# Designing a minibinder for a Marinobacter anti-anti-sigma factor

How can a small protein cover nonpolar side chains without stranding the polar groups among them? This site on a Marinobacter anti-anti-sigma factor poses that problem: its largely helical surface mixes leucines, isoleucines and alanines with hydroxyl, amide and acidic groups. Every structure and every effect on binding described here comes from computation, not experiment.

Target sequence: MNSVADFDNDTGCLSFRGELTIYEANAASEHLCQAFASGGLRSVDLGGVTELDTAGLQILLLARRLEVSGSQTVALVNHSEAVREVFELAELEGQP

Starting binder, 80 residues: MIFINIQIIRKGNLYYPKILVFDPGKGIITYDGENLPFKSEKEILAVLKDPKKLEKFLKKMGIPDKYIKAIVKLMKEIFN

Backbone model:
């Protein structure tokens, strides 16, 4: 019952909030899979992510490789400071 | 799916690695590099970016080949 993510069916936006680390990773991956399986997943909002480790990064890398209609992939949006710091260290800034 | 956490713990002027692995059915397994310090963050990055150096280092930490392969694959994806 602790929610690490909320999926908005109207917008197709899956929002992660709080820590996205190895301790949350299995639950977070289940949320991502469920949102994608619905057919409605379009984006993942990271504005509420307060901490990101390698496990969290694994989930985000998987998410942005997911295909949506029209040959587009799921977009990562609204990167928090914590997320930006990890992406800068990993030289991932500016990637789609 | 195997999830990986890589931590770098600074003690004075040295940096010590700690790696956690989540393996479904086994939970979280901890590998502590308390006797394997680095002198700088750049040294750590150089190891993480070089698959052969990384594999050798992870073996020194006592990490099984199964998890070493997963970690090396992930670092290649991150630094691709």
């Amino acid at each position: 019952m602790n929610s690490v993510a909320d999926f908005d069916n109207d917008t197709g936006c899956l929002s992660f909030r709080g820590e996205l680390t190895i301790y949350e990773a299995n639950a977070a991956s289940e949320h991502l899979c469920q949102a994608f399986a619905s057919g409605g997943l379009r984006s993942v909002d990271l504005g509420g992510v307060t901490e990101l480790d390698t496990a969290g990064l694994q989930i985000l890398l998987l998410a942005r490789r997911l295909e949506v209609s029209g040959s587009q992939t799921v977009a990562l949006v609204n990167h928090s400071e914590a997320v930006r710091e990890v992406f800068e260290l990993a030289e991932l800034e500016g990637q789609p | 799916m195997i999830f990986i956490n890589i931590q770098i713990i600074r003690k004075g002027n040295l940096y010590y690695p700690k790696i956690l692995v989540f393996d479904p059915g086994k939970g979280i397994i901890t590998y502590d590099g308390e006797n394997l310090p680095f002198k700088s963050e750049k040294e750590i990055l150089a190891v993480l970016k070089d698959p052969k150096k990384l594999e050798k280092f992870l073996k020194k930490m006592g990490i099984p080949d199964k998890y070493i392969k997963a970690i090396v694959k992930l670092m290649k994806e991150i630094f691709n």

Each candidate makes replacements in the incumbent, the best binder so far, which is initially the starting design.

## Candidate 1

What happens to binding with V21->Q and I78->V? It likely falls sharply, so the incumbent stays.

In the incumbent, V21 in strand 2 only grazes target I22, while I78 in helix 3 rests against target L57 and A90. Valine may be too short for that nonpolar patch, but the candidate has no reliable modelled arrangement, and either replacement could be responsible.

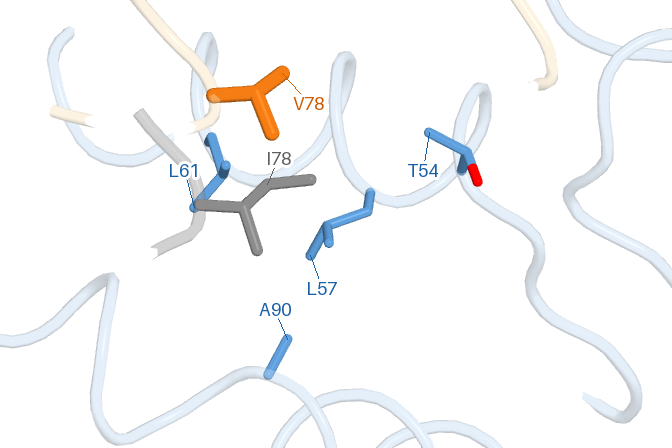
I78->V near target T54, L57, L61 and A90, with the old side chain gray, the new one orange and target residues blue. These views use one predicted model apiece and draw its polar contacts as dashes; the text goes by what most predictions agree on, which may be fewer bonds.

## Candidate 2

How do I2->M, I4->V and N5->G compare with the incumbent? Binding is likely impaired, and they are dropped.

Loop position 2 and strand 1 position 4 keep their backbone hydrogen bonds, and V4 adds one to target T54. Glycine, however, gives up N5's hydrogen bond to target D53 and its packing on target I22. That loss plausibly contributes, although contacts also shift elsewhere.

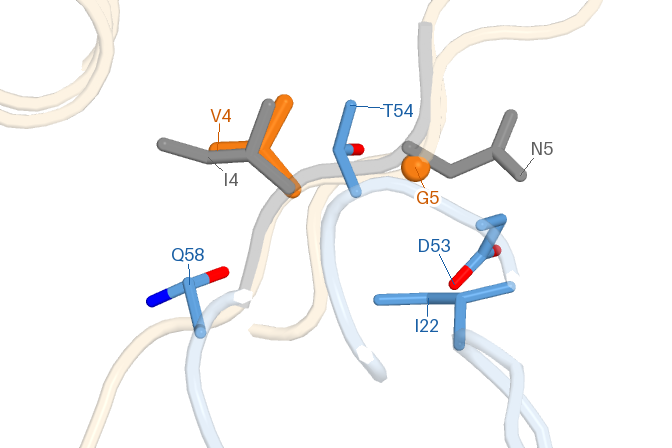
I4->V and N5->G beside target I22, D53, T54 and Q58.

## Candidate 3

How do L20->S, L45->R and F79->L look for binding? Unremarkable: predicted binding is about the same, and the incumbent stands.

Position 20 in strand 2 now scarcely reaches target I22, position 45 in helix 1 only brushes target L89, and position 79 in helix 3 leaves target A90. All three loosen at little apparent cost, suggesting that these contacts are secondary.

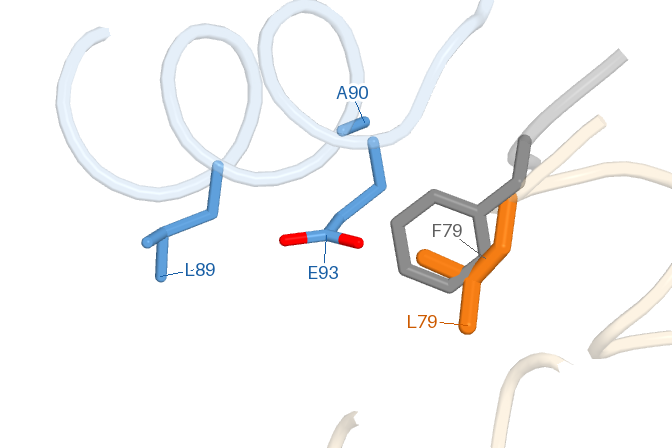
F79->L with target L89, A90 and E93.

## Candidate 4

What would you expect from I2->N and F79->I? Expect roughly unchanged binding; neither is kept.

N2 preserves the hydrogen bond to target Q58, which uses the backbone and so need not depend on the side chain. Position 79 trades target A90 for E93. Among other shifts, binder K49 loses its salt bridge to target E91, suggesting that this pairing is dispensable.

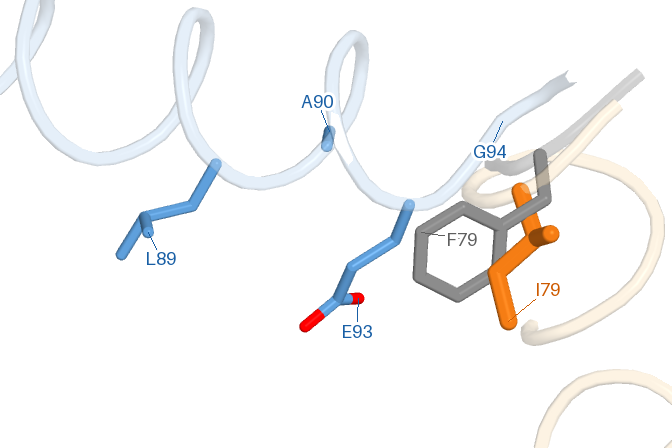
F79->I among target L89, A90, E93 and G94.

## Candidate 5

Where does binding go with P24->E, T30->V and P64->S? It likely drops steeply, and the incumbent remains.

None of these positions steadily touches the target, so contacts cannot explain why the model finds no convincing complex. P24 and P64 lie in loops and T30 in strand 3. Proline restricts the backbone, and removing two might loosen the binder's fold.

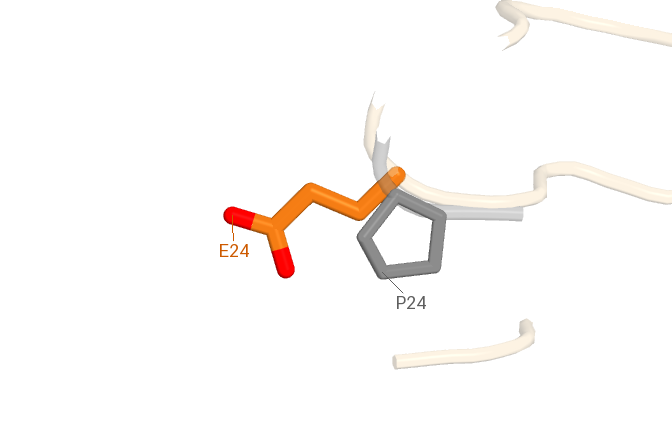
P24->E laid onto the incumbent's pose, with no target residue near enough to draw.

## Candidate 6

How do I4->N, E77->F and F79->R fare against the incumbent? Binding is likely severely impaired, and all are discarded.

The incumbent's I4 makes backbone hydrogen bonds to target A55 and Q58. In helix 3, E77 forms a salt bridge with target R65, and F79 meets target A90. Asparagine may support the strand poorly, and phenylalanine cannot pair with a charge, but no dependable pose emerges to distinguish these explanations.

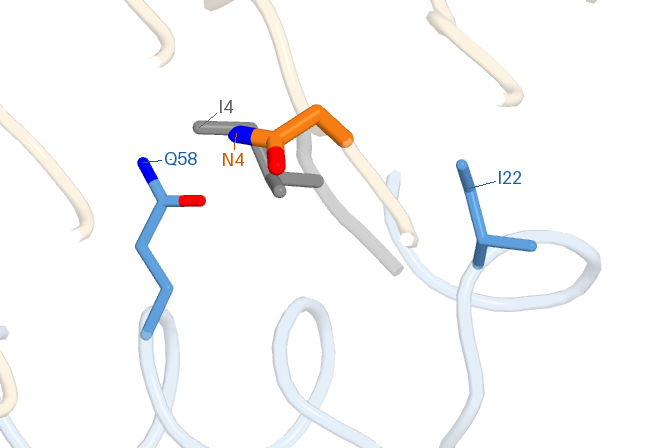
I4->N near target I22 and Q58.

## Candidate 7

What is the outlook for F22->L and G25->E? Promising: predicted binding improves, and this candidate becomes the incumbent.

In strand 2, binder F22 lies against target I22 and N26; leucine keeps only the I22 contact. Loop position 25 has no steady contact before or after. A smaller nonpolar side chain may fit better, or glutamate may steady a flexible loop. Neither replacement is tested alone.

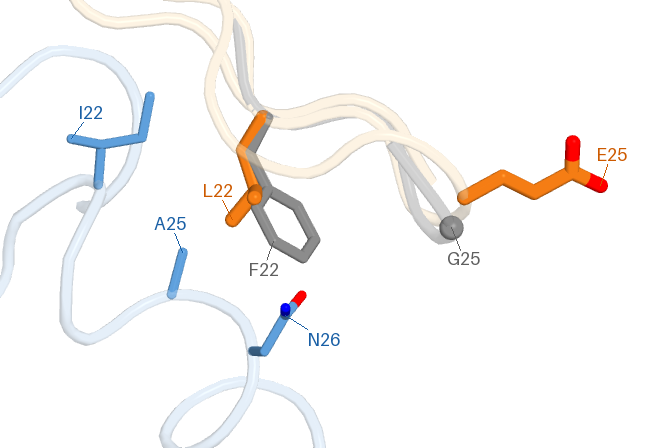
F22->L and G25->E with target I22, A25 and N26.

## Candidate 8

What should follow from I2->S and N5->R? Expect much weaker binding, so the incumbent holds.

No trustworthy complex is modelled. Position 2 has kept its backbone bond to target Q58 with other side chains, which points suspicion at position 5. Arginine complements target D53 in charge, but may be too long for the space where N5 bonds to it.

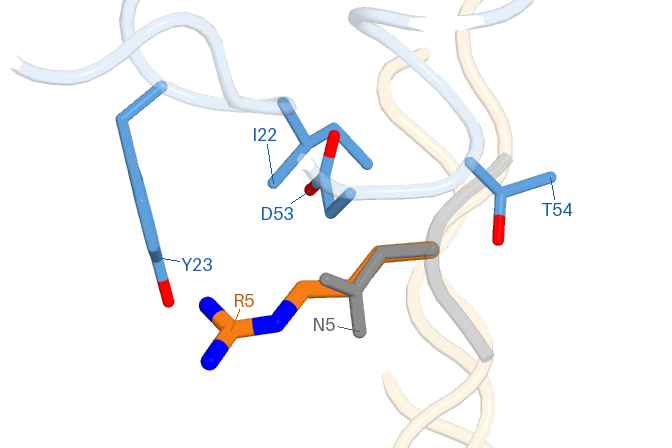
N5->R laid onto the incumbent's pose, near target I22, Y23, D53 and T54.

## Candidate 9

What do F3->S and I6->H do to binding? It likely goes far down, and neither carries forward.

Both sit in strand 1. The incumbent's F3 packs against target A25, A55, Q58 and I59, while I6 bonds to target T54 through its backbone. Serine would leave much of the surface under F3 uncovered, a plausible reason why no placement is reliable, though histidine may contribute.

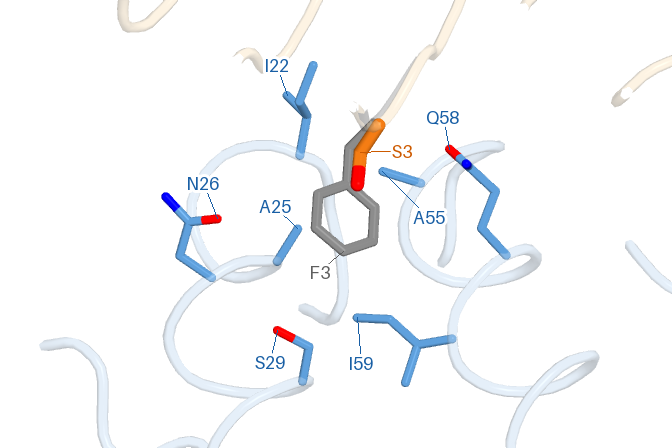
F3->S laid onto the incumbent's pose, with target I22, A25, N26, S29, A55, Q58 and I59.

## Candidate 10

Relative to the incumbent, where do F3->Y, L20->Y and I78->L stand? Binding is likely greatly impaired; the incumbent is retained.

The model cannot place this candidate with confidence. Tyrosine adds a hydroxyl to the largely nonpolar surroundings of F3, and bulk where L20 meets target I22. Leucine changes the branching against target L57 and A90. Any of these could spoil a close fit.

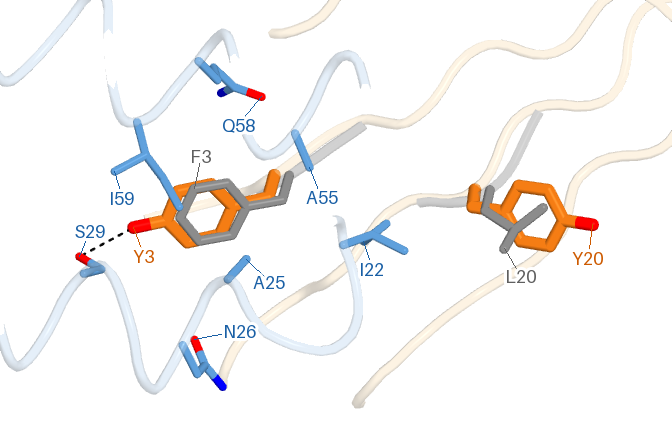
F3->Y and L20->Y with target I22, A25, N26, S29, A55, Q58 and I59.

## Candidate 11

How promising are N5->L, V21->E and L74->Q? Very poor: predicted binding deteriorates heavily, and they are set aside.

Leucine cannot make N5's side-chain hydrogen bond to target D53. Glutamine makes position 74, which in helix 3 packs on target T54 and Q58, more polar, and glutamate charges position 21. Without a credible pose, the cause stays open.

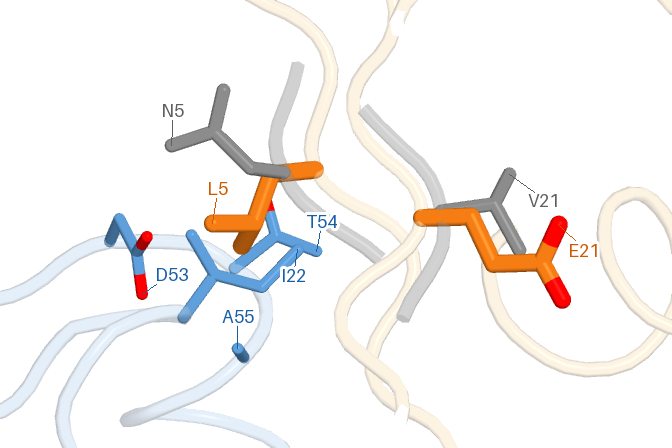
N5->L and V21->E laid onto the incumbent's pose, near target I22, D53, T54 and A55.

## Candidate 12

What would you anticipate from E77->W, I78->Y and F79->M? Expect far weaker binding, leaving the incumbent in place.

These neighbours in helix 3 face target L57, L61, R65 and A90. Tryptophan removes the salt bridge to target R65, and two new large rings may crowd the surface. The complex is too uncertain to confirm either idea.

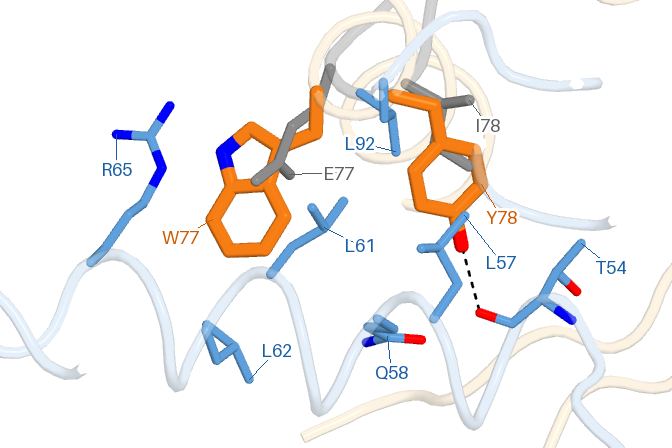
I78->Y and E77->W with target T54, L57, Q58, L61, L62, R65 and L92.

## Candidate 13

Which way does binding move with F3->K and L22->F? It likely plunges, so both are rejected.

No convincing pose results. The starting design accommodates binder F22 against target I22, so lysine is the likelier cause: it brings a charge to the patch around target A25 and I59 that F3 covers.

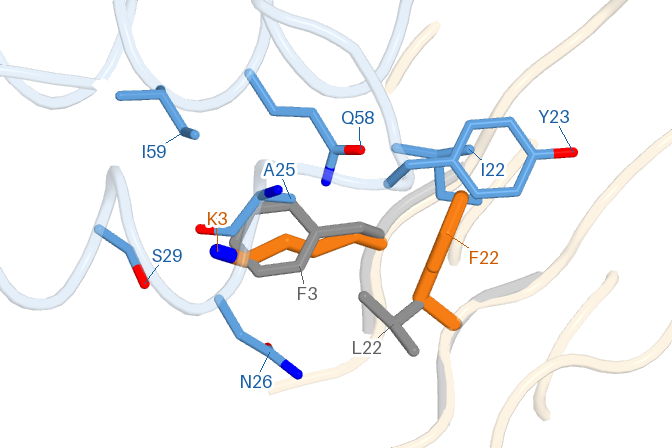
F3->K and L22->F laid onto the incumbent's pose, with target I22, Y23, A25, N26, S29, Q58 and I59.

## Candidate 14

How do I4->L, L22->V and E77->K measure up? Binding is likely much impaired, and the incumbent continues.

Lysine puts a positive charge opposite target R65, and valine shortens the reach toward target I22. Position 4 loses the beta branching, shared by isoleucine and valine, that favors strands. All are possible reasons for the lack of a settled pose.

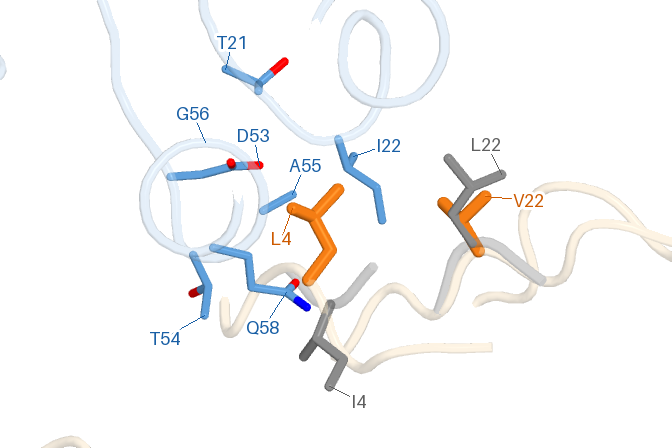
I4->L and L22->V with target T21, I22, D53, T54, A55, G56 and Q58.

## Candidate 15

What are the prospects for N5->D, I28->M and E41->A? Good: predicted binding improves, and all three enter the new incumbent.

D5 gives up the hydrogen bond to target D53 but bonds to both the backbone and side chain of target T54, perhaps offsetting the nearby like charge. In strand 3, flexible M28 keeps target Y23 and also reaches target I22. Position 41 in helix 1 has no steady contact either way. The credit cannot be divided among them.

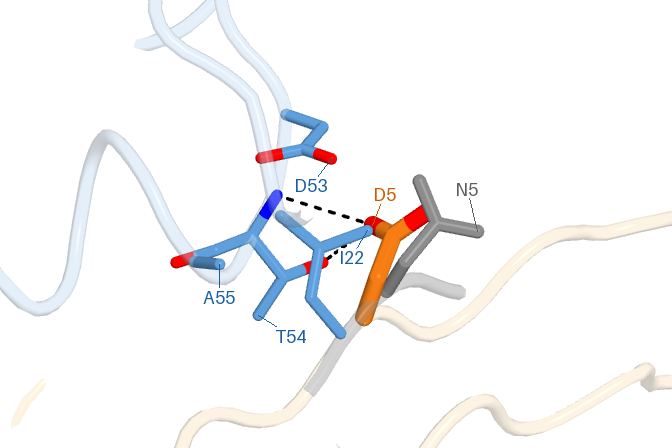
N5->D beside target I22, D53, T54 and A55.

## Candidate 16

What would you predict for F3->Q and D5->N? Expect much weaker binding; the incumbent is unchanged.

The model gives no dependable complex. Asparagine would undo D5's arrangement with target T54, but earlier incumbents accommodate it. The stronger suspect is polar glutamine replacing the ring that now packs on target A25, S29, Q58 and I59.

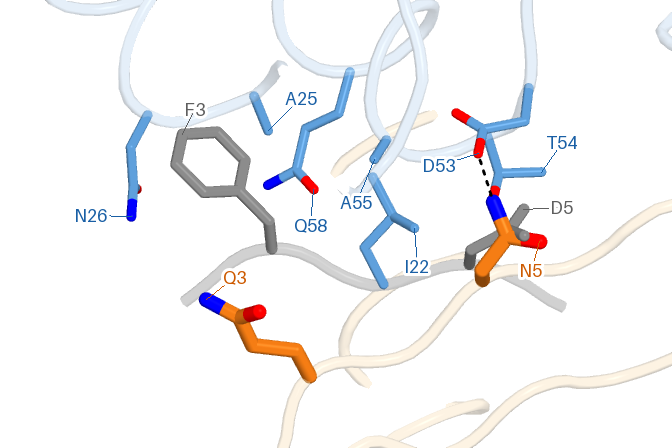
D5->N and F3->Q with target I22, A25, N26, D53, T54, A55 and Q58.

## What this target wants

Candidate 15 is the overall best, with a confidently modelled interface and far better predicted binding than the start. It carries N5->D, F22->L, G25->E, I28->M and E41->A.

Final binder: MIFIDIQIIRKGNLYYPKILVLDPEKGMITYDGENLPFKSAKEILAVLKDPKKLEKFLKKMGIPDKYIKAIVKLMKEIFN

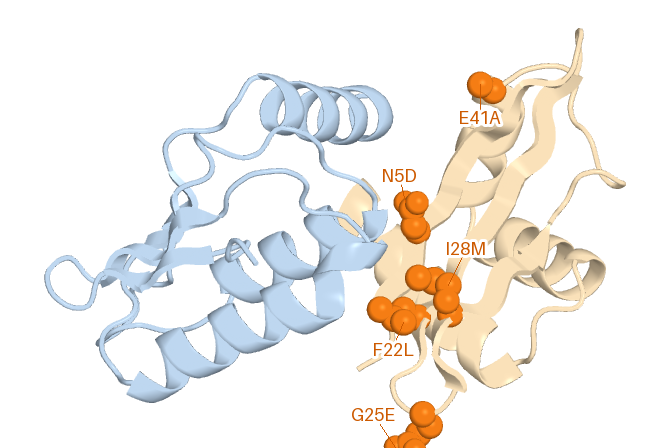
The final complex, with the target pale blue, the binder pale orange and side chains that differ from the start as orange spheres.

The predictions favor a binder whose positions 2, 4 and 6 make backbone hydrogen bonds to target Q58, A55 and T54, with a beta-branched residue at 4. They favor phenylalanine at 3 and a short hydrogen-bonding side chain at 5, which is aspartate in the best design. Flexible nonpolar residues at 22 and 28 cover target I22 and Y23, while binder L74 and I78 meet target Q58 and L57. The side chains at 2, 45 and 79 appear more forgiving.

The predictions argue against small or polar replacements for F3; glycine, arginine or leucine at 5; changes to E77 or I78; and removing the loop prolines. Every candidate combines replacements, so each of these preferences remains an inference.